# Shaping an antibody interface on a *Brevibacterium* PqqD family protein

An aspartate in a short loop between helices forms the centre of the site examined here. It belongs to a PqqD family protein from an unclassified *Brevibacterium*, and the binder is an antibody Fv. Every structure and outcome described below is computed, and none is measured.

Target sequence (possibly one domain of the protein): MPRKKDSSPKVHVVDTEYGQVLLNEADGAYLHLNATAALIKSRLDAGDDTDAIVRALVDEYDVDADTARRDVEAFCRALDEKGLR

Starting Fv: VH: EVQLQESGPSLVKPSQTLSLTCSVTGDSITNGRWSWIRKFPGNKLEYMGYIDDSGSTYYHPSLKSRISITRDTSKNQYYLQLNSVTTEDTATYYCARGSGGYWGQGTSVTVSS VL: DIVLTQSPATLSVTPGDSVSLSCRASQSIKDFLHWYQQKSHESPRLLIKYASQRLSGIPSRFSGSGSGTDFTLSINSVETEDFGMYFCQQRLSTPLTFGGGTKLEIK

Modelled complex:
């Protein structure tokens, strides 16, 4: 019996001149990542929670924590909506 | 080793537009957020606004009717315009990036007849 | 807007004294408070982030504490290079705001 759901989509990462593109192999859904979104994605992949990612954004950019949290949550919603996680 | 340097006039007349340039080296202004901050006589600091990596801007509500922040990515510069200045806009103006402590040296601007 | 109130406005001390600078927020900012030092004719220098995290290269005589609304910057055994202005800044929400500053000056 799997400990994690086996329904995770197969997602490809493609590097472009404007950043990364995430592609869902099954249905062709995709998302372009600007530098901020790429940082969020990298930290999500490392297992960081939202609070840790917010602090990383505050550290790397001139951004307030509330705005950073909204950006993280919006990005996570976009990944879910497009089946990219 | 991000470096920021402000430039522009040191004297502006009331009702005119203050225009300042921030020249950036050591990083691209398309990475992160790039801010304008000013320090009034008496040591009060005000965060004026920023331009972010997508070119979107934020302005302090008290300045929103008069302020514009723009950029030229080919020159790696960003700009402050503050319209309709009064003597209350006399301050030292800084460009800055992030909580990492990257600030320009500041430029003193006096608004006077 | 979140208001930061720094006290005292001025501290006059002799090198070797230990001091505490206060910053109080008008509402909880959790630990999203940063401390800056600004010497005459210089730009601000970040000393402490997230209330208590000293940046690399900042002398250990600087320390920060607090959470929520009440924050303290402590300087143990003030040195002559420490005189200048100290500002707190909150980074929880826009607009980002600064305290009014504390001037640390020689007695």
């Amino acid at each position: 019996m799997p400990r994690k759901k086996d329904s995770s989509p197969k997602v490809h990462v493609v590097d472009t001149e404007y950043g990364q593109v995430l592609l869902n192999e099954a249905d062709g859904a995709y998302l372009h990542l600007n530098a901020t979104a790429a940082l969020i994605k990298s930290r999500l992949d490392a297992g960081d929670d939202t609070d840790a990612i917010v602090r990383a954004l505050v550290d790397e950019y001139d951004v307030d924590a509330d705005t950073a949290r909204r950006d993280v949550e919006a990005f996570c919603r976009a990944l879910d909506e497009k089946g990219l996680r | 080793e991000v470096q920021l340097q402000e430039s522009g006039p040191s004297l502006v007349k009331p009702s005119q537009t203050l225009s300042l340039t921030c020249s950036v080296t050591g990083d691209s202004i398309t990475n992160g957020r790039w801010s304008w901050i000013r320090k009034f006589p008496g040591n009060k600091l005000e965060y004026m606004g920023y331009i972010d990596d997508s070119g979107s801007t934020y302005y302090h509500p008290s300045l929103k009717s008069r302020i514009s922040i723009t950029r030229d990515t080919s020159k790696n510069q960003y700009y402050l315009q503050l319209n309709s200045v009064t003597t209350e806009d006399t301050a030292t103006y800084y460009c800055a990036r992030g909580s990492g402590g990257y600030w320009g040296q500041g430029t003193s601007v006096t608004v006077s007849s | 807007d979140i208001v930061l109130t720094q006290s005292p406005a001025t501290l006059s001390v002799t090198p070797g004294d230990s001091v505490s600078l206060s910053c109080r927020a008008s509402q909880s900012i959790k630990d999203f408070l940063h401390w800056y030092q600004q010497k005459s004719h210089e730009s601000p220098r970040l000393l402490i982030k997230y209330a208590s995290q000293r940046l690399s290269g900042i002398p250990s005589r600087f320390s920060g504490s607090g959470s929520g609304t009440d924050f303290t910057l402590s300087i143990n055994s003030v040195e002559t290079e420490d005189f200048g202005m100290y500002f707190c800044q909150q980074r929880l929400s826009t607009p980002l705001t600064f305290g009014g500053g504390t001037k640390l000056e020689i007695k």

The prefixes H: and L: mark the antibody's heavy and light chains, each numbered sequentially; unprefixed residues belong to the target.

The central aspartate, D62, initially forms a salt bridge with L:R91 and hydrogen bonds with H:S35 and H:Y47. On the preceding helix, L:D31 pairs with R55 and L:K49 with D59, while L:Y50 lies across R55, V58 and D59. CDR-H3 reaches the backbone of this helix, and CDR-L3 follows D64 to D66. Each step modifies the current lead, the best design so far, and is judged against it.

## The light-chain rim and the flanking helices

The first step, L:K30D in CDR-L1, is predicted to stabilize the complex. Neither residue makes a lasting target contact, although H:S99 gains a hydrogen bond to the D59 backbone. Removing a positive charge beside the L:D31–R55 pair may help, but the contacts offer no direct explanation. This design becomes the current lead.

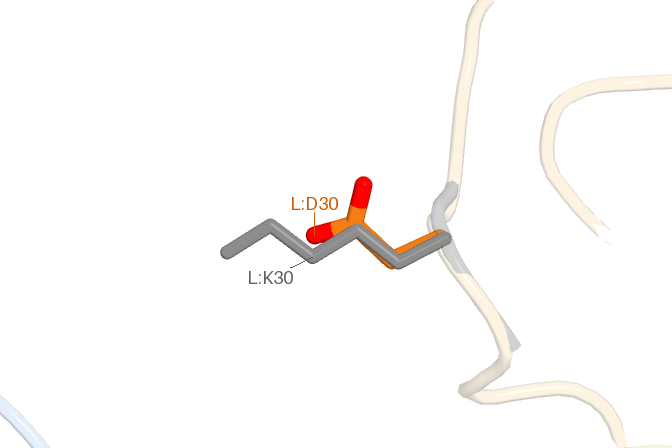
L:K30D, with the old side chain in gray and the new in orange; target residues, blue in these close-ups, are too distant to appear. Dashes in these pictures mark polar contacts in a single prediction; the description keeps to bonds found in a majority of the models.

With H:R97K and L:L92H together, the modelled interface deteriorates sharply. In CDR-H3, the arginine grazes E60, whereas the shorter lysine finds no stable partner. In CDR-L3, histidine preserves the backbone hydrogen bonds to A65 and D66 but loses leucine's packing against D66. Either loss could matter, and both swaps are dropped.

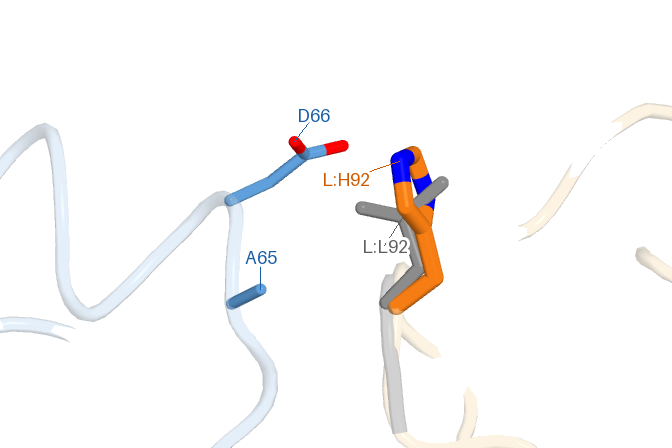
L:L92H beside target A65 and D66.

The pair H:S35K and L:K49L also ranks far worse. In CDR-H1, lysine replaces serine's hydrogen bond to D62 with a salt bridge, while the framework leucine gives up the bridge to D59. H:S99 also loses its bonds to the V58 and D59 backbone. A long lysine may crowd the space around D62, though the lost D59 pairing could equally be responsible.

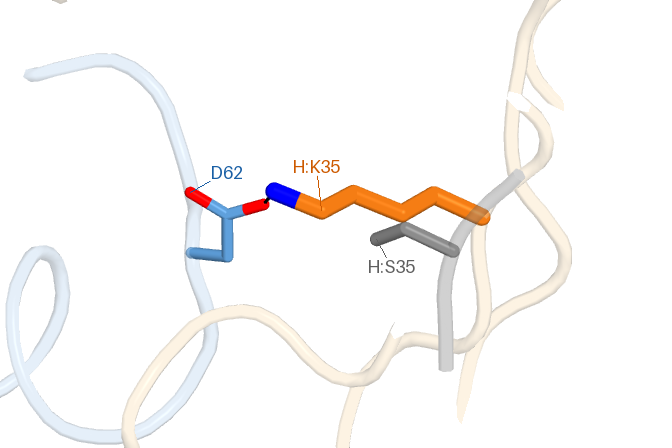
H:S35K next to target D62.

Combining L:Y50H with L:S93E makes the modelled interaction much weaker. The smaller CDR-L2 ring still touches R55 and V58 and hydrogen-bonds to D59, but loses its packing with D59 and its bond to the R55 backbone. In CDR-L3, glutamate replaces a serine that skims D64 and D66, bringing like charge near D66, from which L:L92 withdraws. Reduced helix coverage and repulsion plausibly outweigh the contacts gained elsewhere.

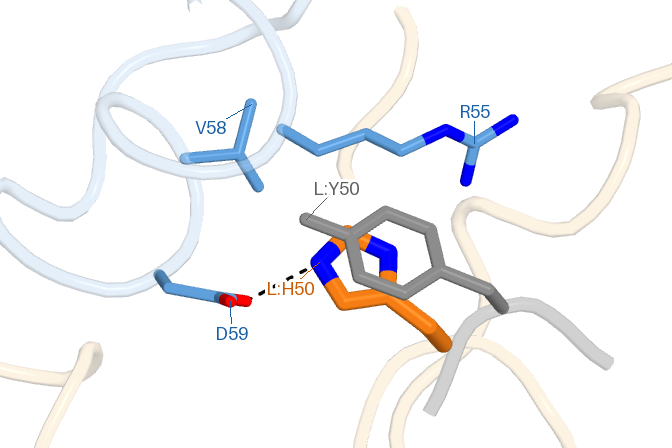
L:Y50H against target R55, V58 and D59.

## The heavy-chain loops around E60 to D62

H:R97G alone is predicted to destabilize the complex severely. The only contact lost is a light touch on E60, which seems too little to explain the result. Since the lysine-containing design also fares badly, arginine's particular shape may support CDR-H3 as well as supplying charge near an acidic surface.

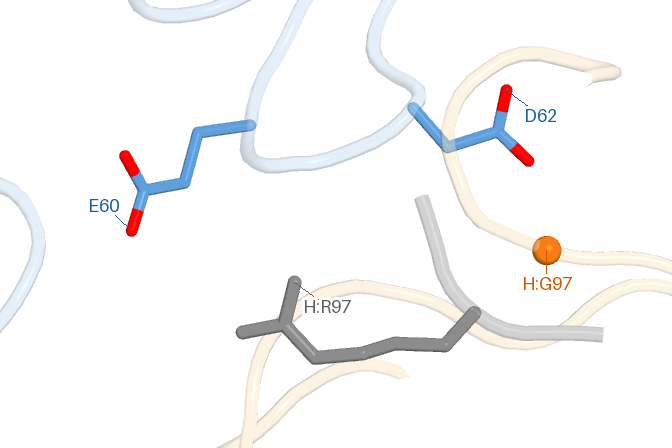
H:R97G near target E60 and D62.

H:D53N with H:S99R ranks worse. In CDR-H2, a faint contact with T36 gives way to faint ones with A35 and Y61. Arginine at H:99 forms a salt bridge with E60, but the serine's hydrogen bonds to the V58 and D59 backbone, and its backbone bond to D62, disappear. A small hydroxyl side chain may suit this helix end better, although the two swaps cannot be separated.

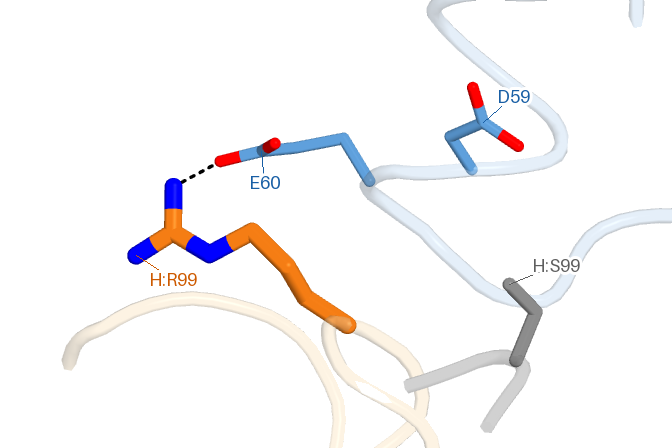
H:S99R with target D59 and E60, the old binder overlaid on the new pose.

After H:S35D and H:Y50M, the design ranks far worse and cannot be placed reliably on the target. H:S35 hydrogen-bonds to D62 in the lead, so an aspartate there would be expected to repel its partner. H:Y50 has no persistent target contact, but replacing it could disturb CDR-H2.

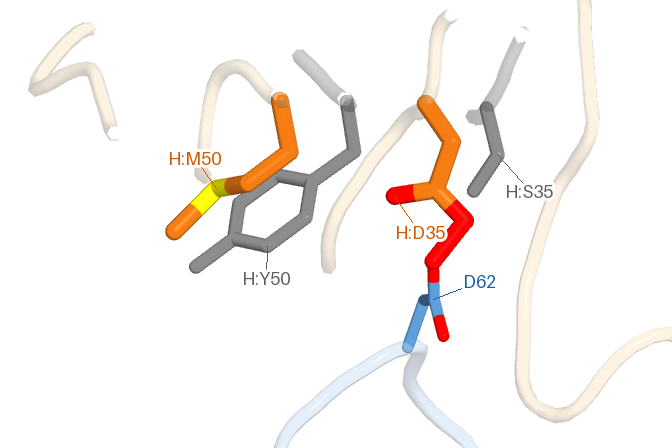
H:S35D and H:Y50M with target D62.

The modelled interaction weakens with H:D53S and H:G98E. Serine loses the marginal T36 contact. The CDR-H3 glycine only brushes Y61 and D62; glutamate bonds to D62 through its backbone but places a negative charge beside it. H:S99 releases V58 and L:L96 releases D64. Repulsion is a reasonable suspect, with H:D53S possibly contributing.

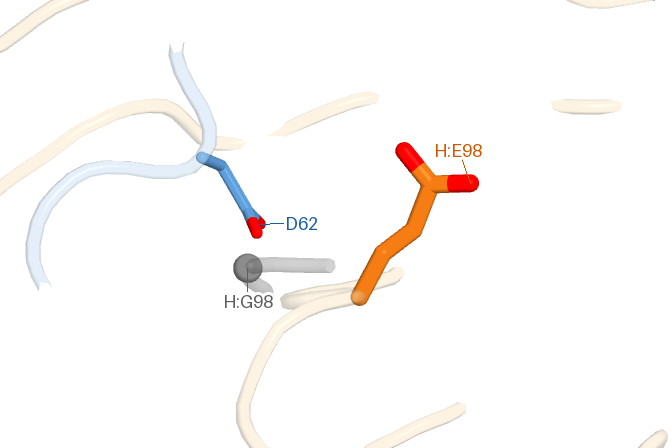
H:G98E near target D62, the old binder overlaid on the new pose.

H:D53F on its own is predicted to destabilize the complex. The ring rests against A35, T36 and Y61, where aspartate hardly reaches T36, yet the H:S99 bond to V58 is lost. Added packing at the edge may shift the more central contacts. Every design replacing H:D53 falls behind, so the lead keeps its aspartate.

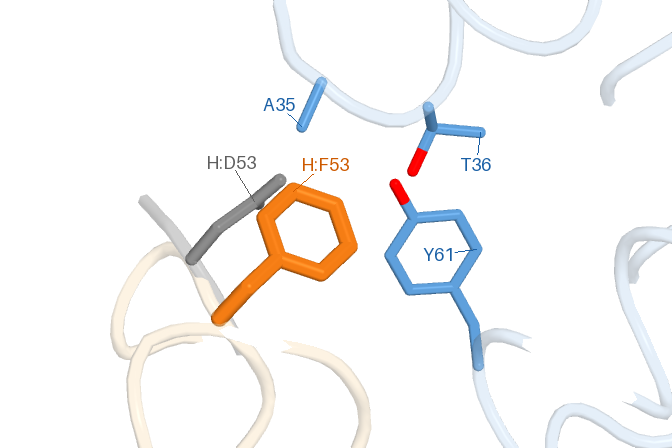
H:D53F against target A35, T36 and Y61.

## CDR-L3 and the central aspartate

With L:R91N, the modelled interface deteriorates. The backbone bond to A65 survives, and asparagine touches D64 and hydrogen-bonds to the V63 backbone, but the D62 salt bridge is gone. H:S99 and H:G101 make new backbone contacts with D62, while H:S99 lets go of V58 and D59 and L:T94 of D64. The rearrangement apparently cannot replace the charge pair.

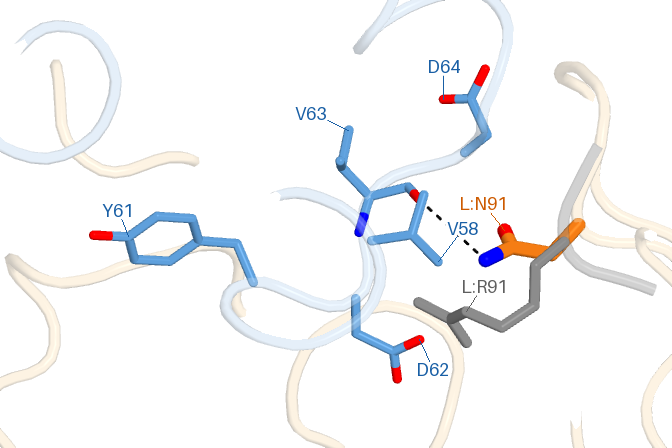
L:R91N among target V58, Y61, D62, V63 and D64.

L:R91S likewise ranks worse. Serine retains the backbone bond to A65, and the D62 salt bridge is the only loss, making this the clearest evidence for its value.

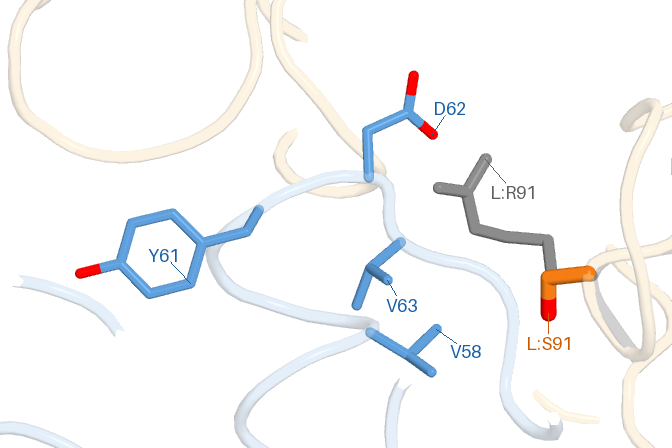
L:R91S with target V58, Y61, D62 and V63.

A hydrophobic swap, L:R91I, gives a weaker modelled interaction too. The A65 bond persists, but the salt bridge vanishes along with the bonds from H:S99 to V58 and D59 and from L:Y50 to R55. All three replacements lack the reach and charge to pair with D62, which probably explains their shared outcome. L:R91 stays.

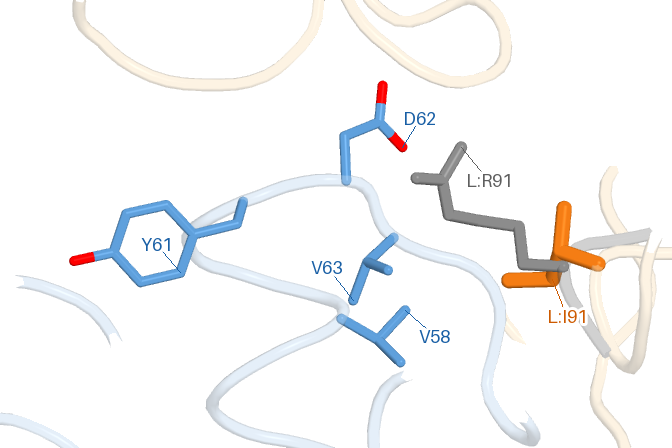
L:R91I with target V58, Y61, D62 and V63.

## CDR-H1, CDR-H3 and the stretch from E60 to D64

H:R33H leaves the ranking essentially unchanged. Histidine keeps arginine's packing with D62 and V63 and adds Y61, suggesting that surface coverage matters more here than a full positive charge. The lead retains arginine.

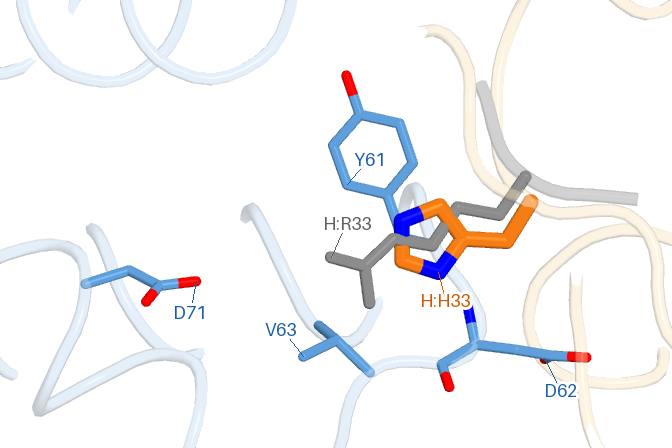
H:R33H near target Y61, D62, V63 and D71.

For H:G32D, the ranking is far worse, and the prediction settles on no dependable binding arrangement. The glycine just reaches Y61, so an aspartate would probably sit uncomfortably near the acidic E60 and D62.

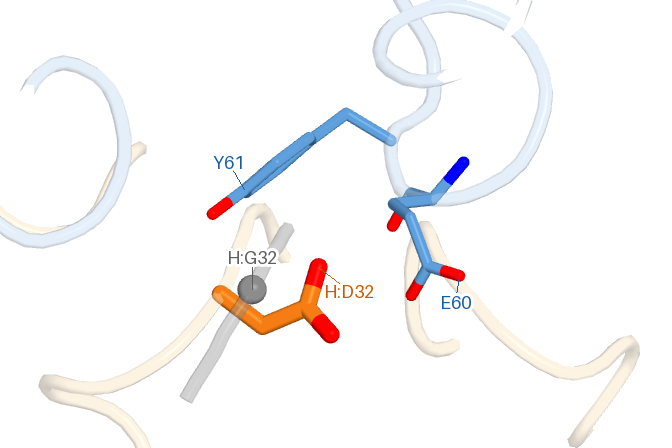
H:G32D beside target E60 and Y61.

H:G100K with L:T94L strengthens the modelled interaction. Lysine in CDR-H3 forms a salt bridge with E60 where glycine has no contact, and leucine in CDR-L3 takes over threonine's packing against D64. Packing between L:Y50 and V58, and between L:L96 and D64, is lost. Unlike H:S99R, the lysine reaches E60 with H:S99 left in place, a plausible advantage, though neither swap is tested alone. Both enter the current lead.

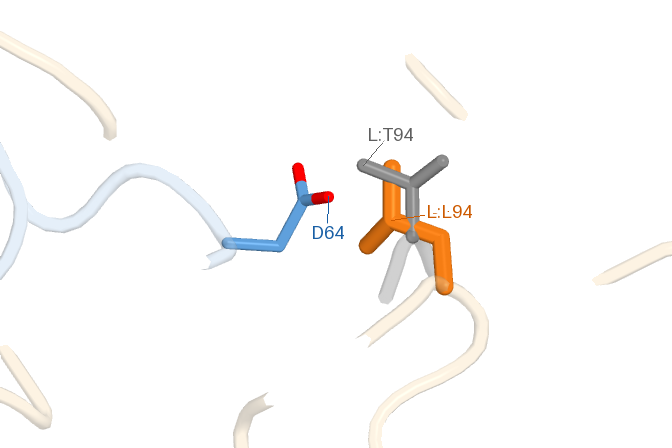
L:T94L against target D64.

H:G32A has no appreciable effect on the ranking. Its methyl group meets Y61 more fully than glycine does, while H:R97 loses its packing against that ring. A small neutral side chain thus seems tolerable, pointing to charge or greater bulk as the difficulty with aspartate. Glycine is kept.

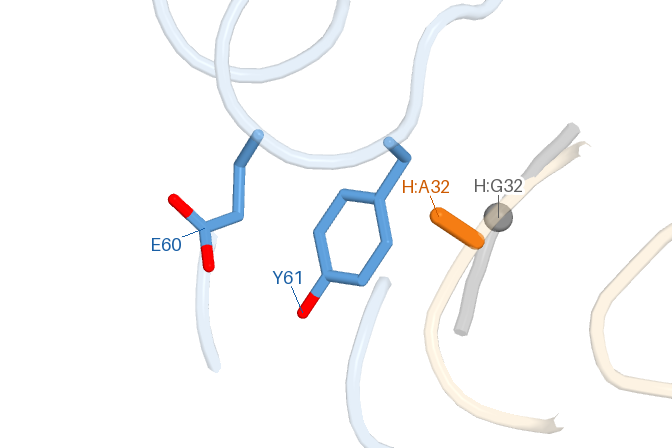
H:G32A beside target E60 and Y61.

With H:W34R and H:G98Q, the modelled interface improves. Neither residue at H:34, in CDR-H1, holds a target contact. Glutamine keeps the backbone bond to D62 that glycine makes in this lead, without the negative charge of H:G98E. E60 gains a hydrogen bond from H:N31 and a salt bridge with H:R97, which gives up packing against Y61 and D62; H:S99 loses its D59 backbone bond. The benefit may come from this reorganization around E60, and belongs to the pair. Both swaps are retained.

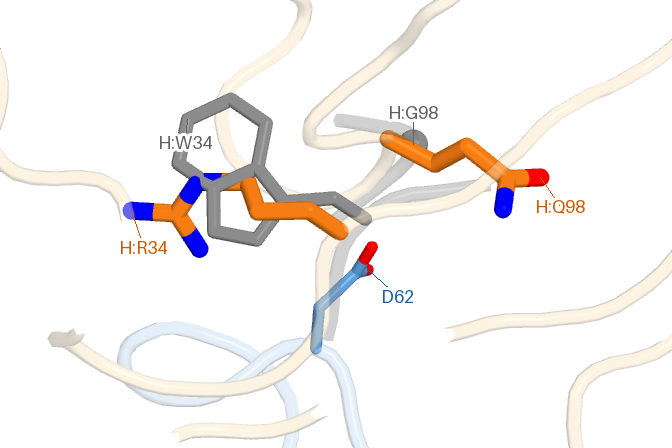
H:G98Q and H:W34R with target D62.

## The assembled interface

The best design carries H:W34R, H:G98Q, H:G100K, L:K30D and L:T94L. It ranks far better than the starting Fv, and its interface is predicted with confidence.

Final Fv: VH: EVQLQESGPSLVKPSQTLSLTCSVTGDSITNGRRSWIRKFPGNKLEYMGYIDDSGSTYYHPSLKSRISITRDTSKNQYYLQLNSVTTEDTATYYCARQSKGYWGQGTSVTVSS VL: DIVLTQSPATLSVTPGDSVSLSCRASQSIDDFLHWYQQKSHESPRLLIKYASQRLSGIPSRFSGSGSGTDFTLSINSVETEDFGMYFCQQRLSLPLTFGGGTKLEIK

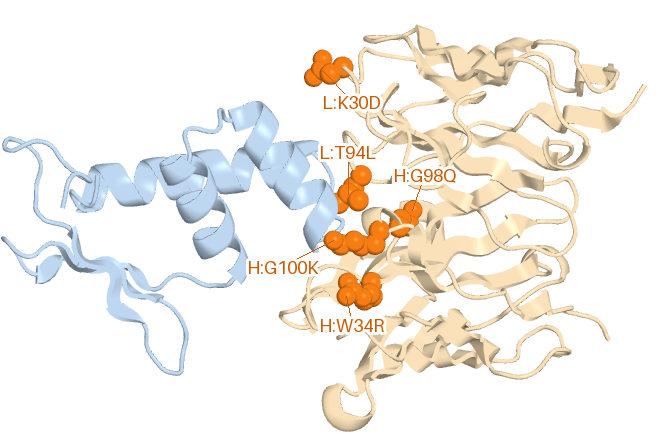
The final complex, with the target in pale blue, the binder in pale orange and the side chains that differ from the start as orange spheres.

The predictions favor a binder that meets this acidic site with carefully placed positive charge: L:R91 at D62, H:R97 and H:K100 at E60, and L:K49 at D59, with L:D31 answering the basic R55. They also favor keeping a small hydrogen-bonding serine at H:99, tyrosine at L:50 across the helix, and hydrophobic L:F32, L:L92 and L:L94 along A65, D66 and D64, although support for these comes from contacts or paired swaps. H:33 accepts arginine or histidine, H:32 glycine or alanine, and H:98 neutral glutamine in the company of H:R34.

The models argue against replacing L:R91 or H:R97, adding a bulky ring at H:53, or introducing an acid at H:32. Paired swaps further caution against acids at H:35, H:98 and L:93, which face target aspartates, and against long basic side chains at H:35 or H:99, where a new salt bridge comes at the cost of existing hydrogen bonds.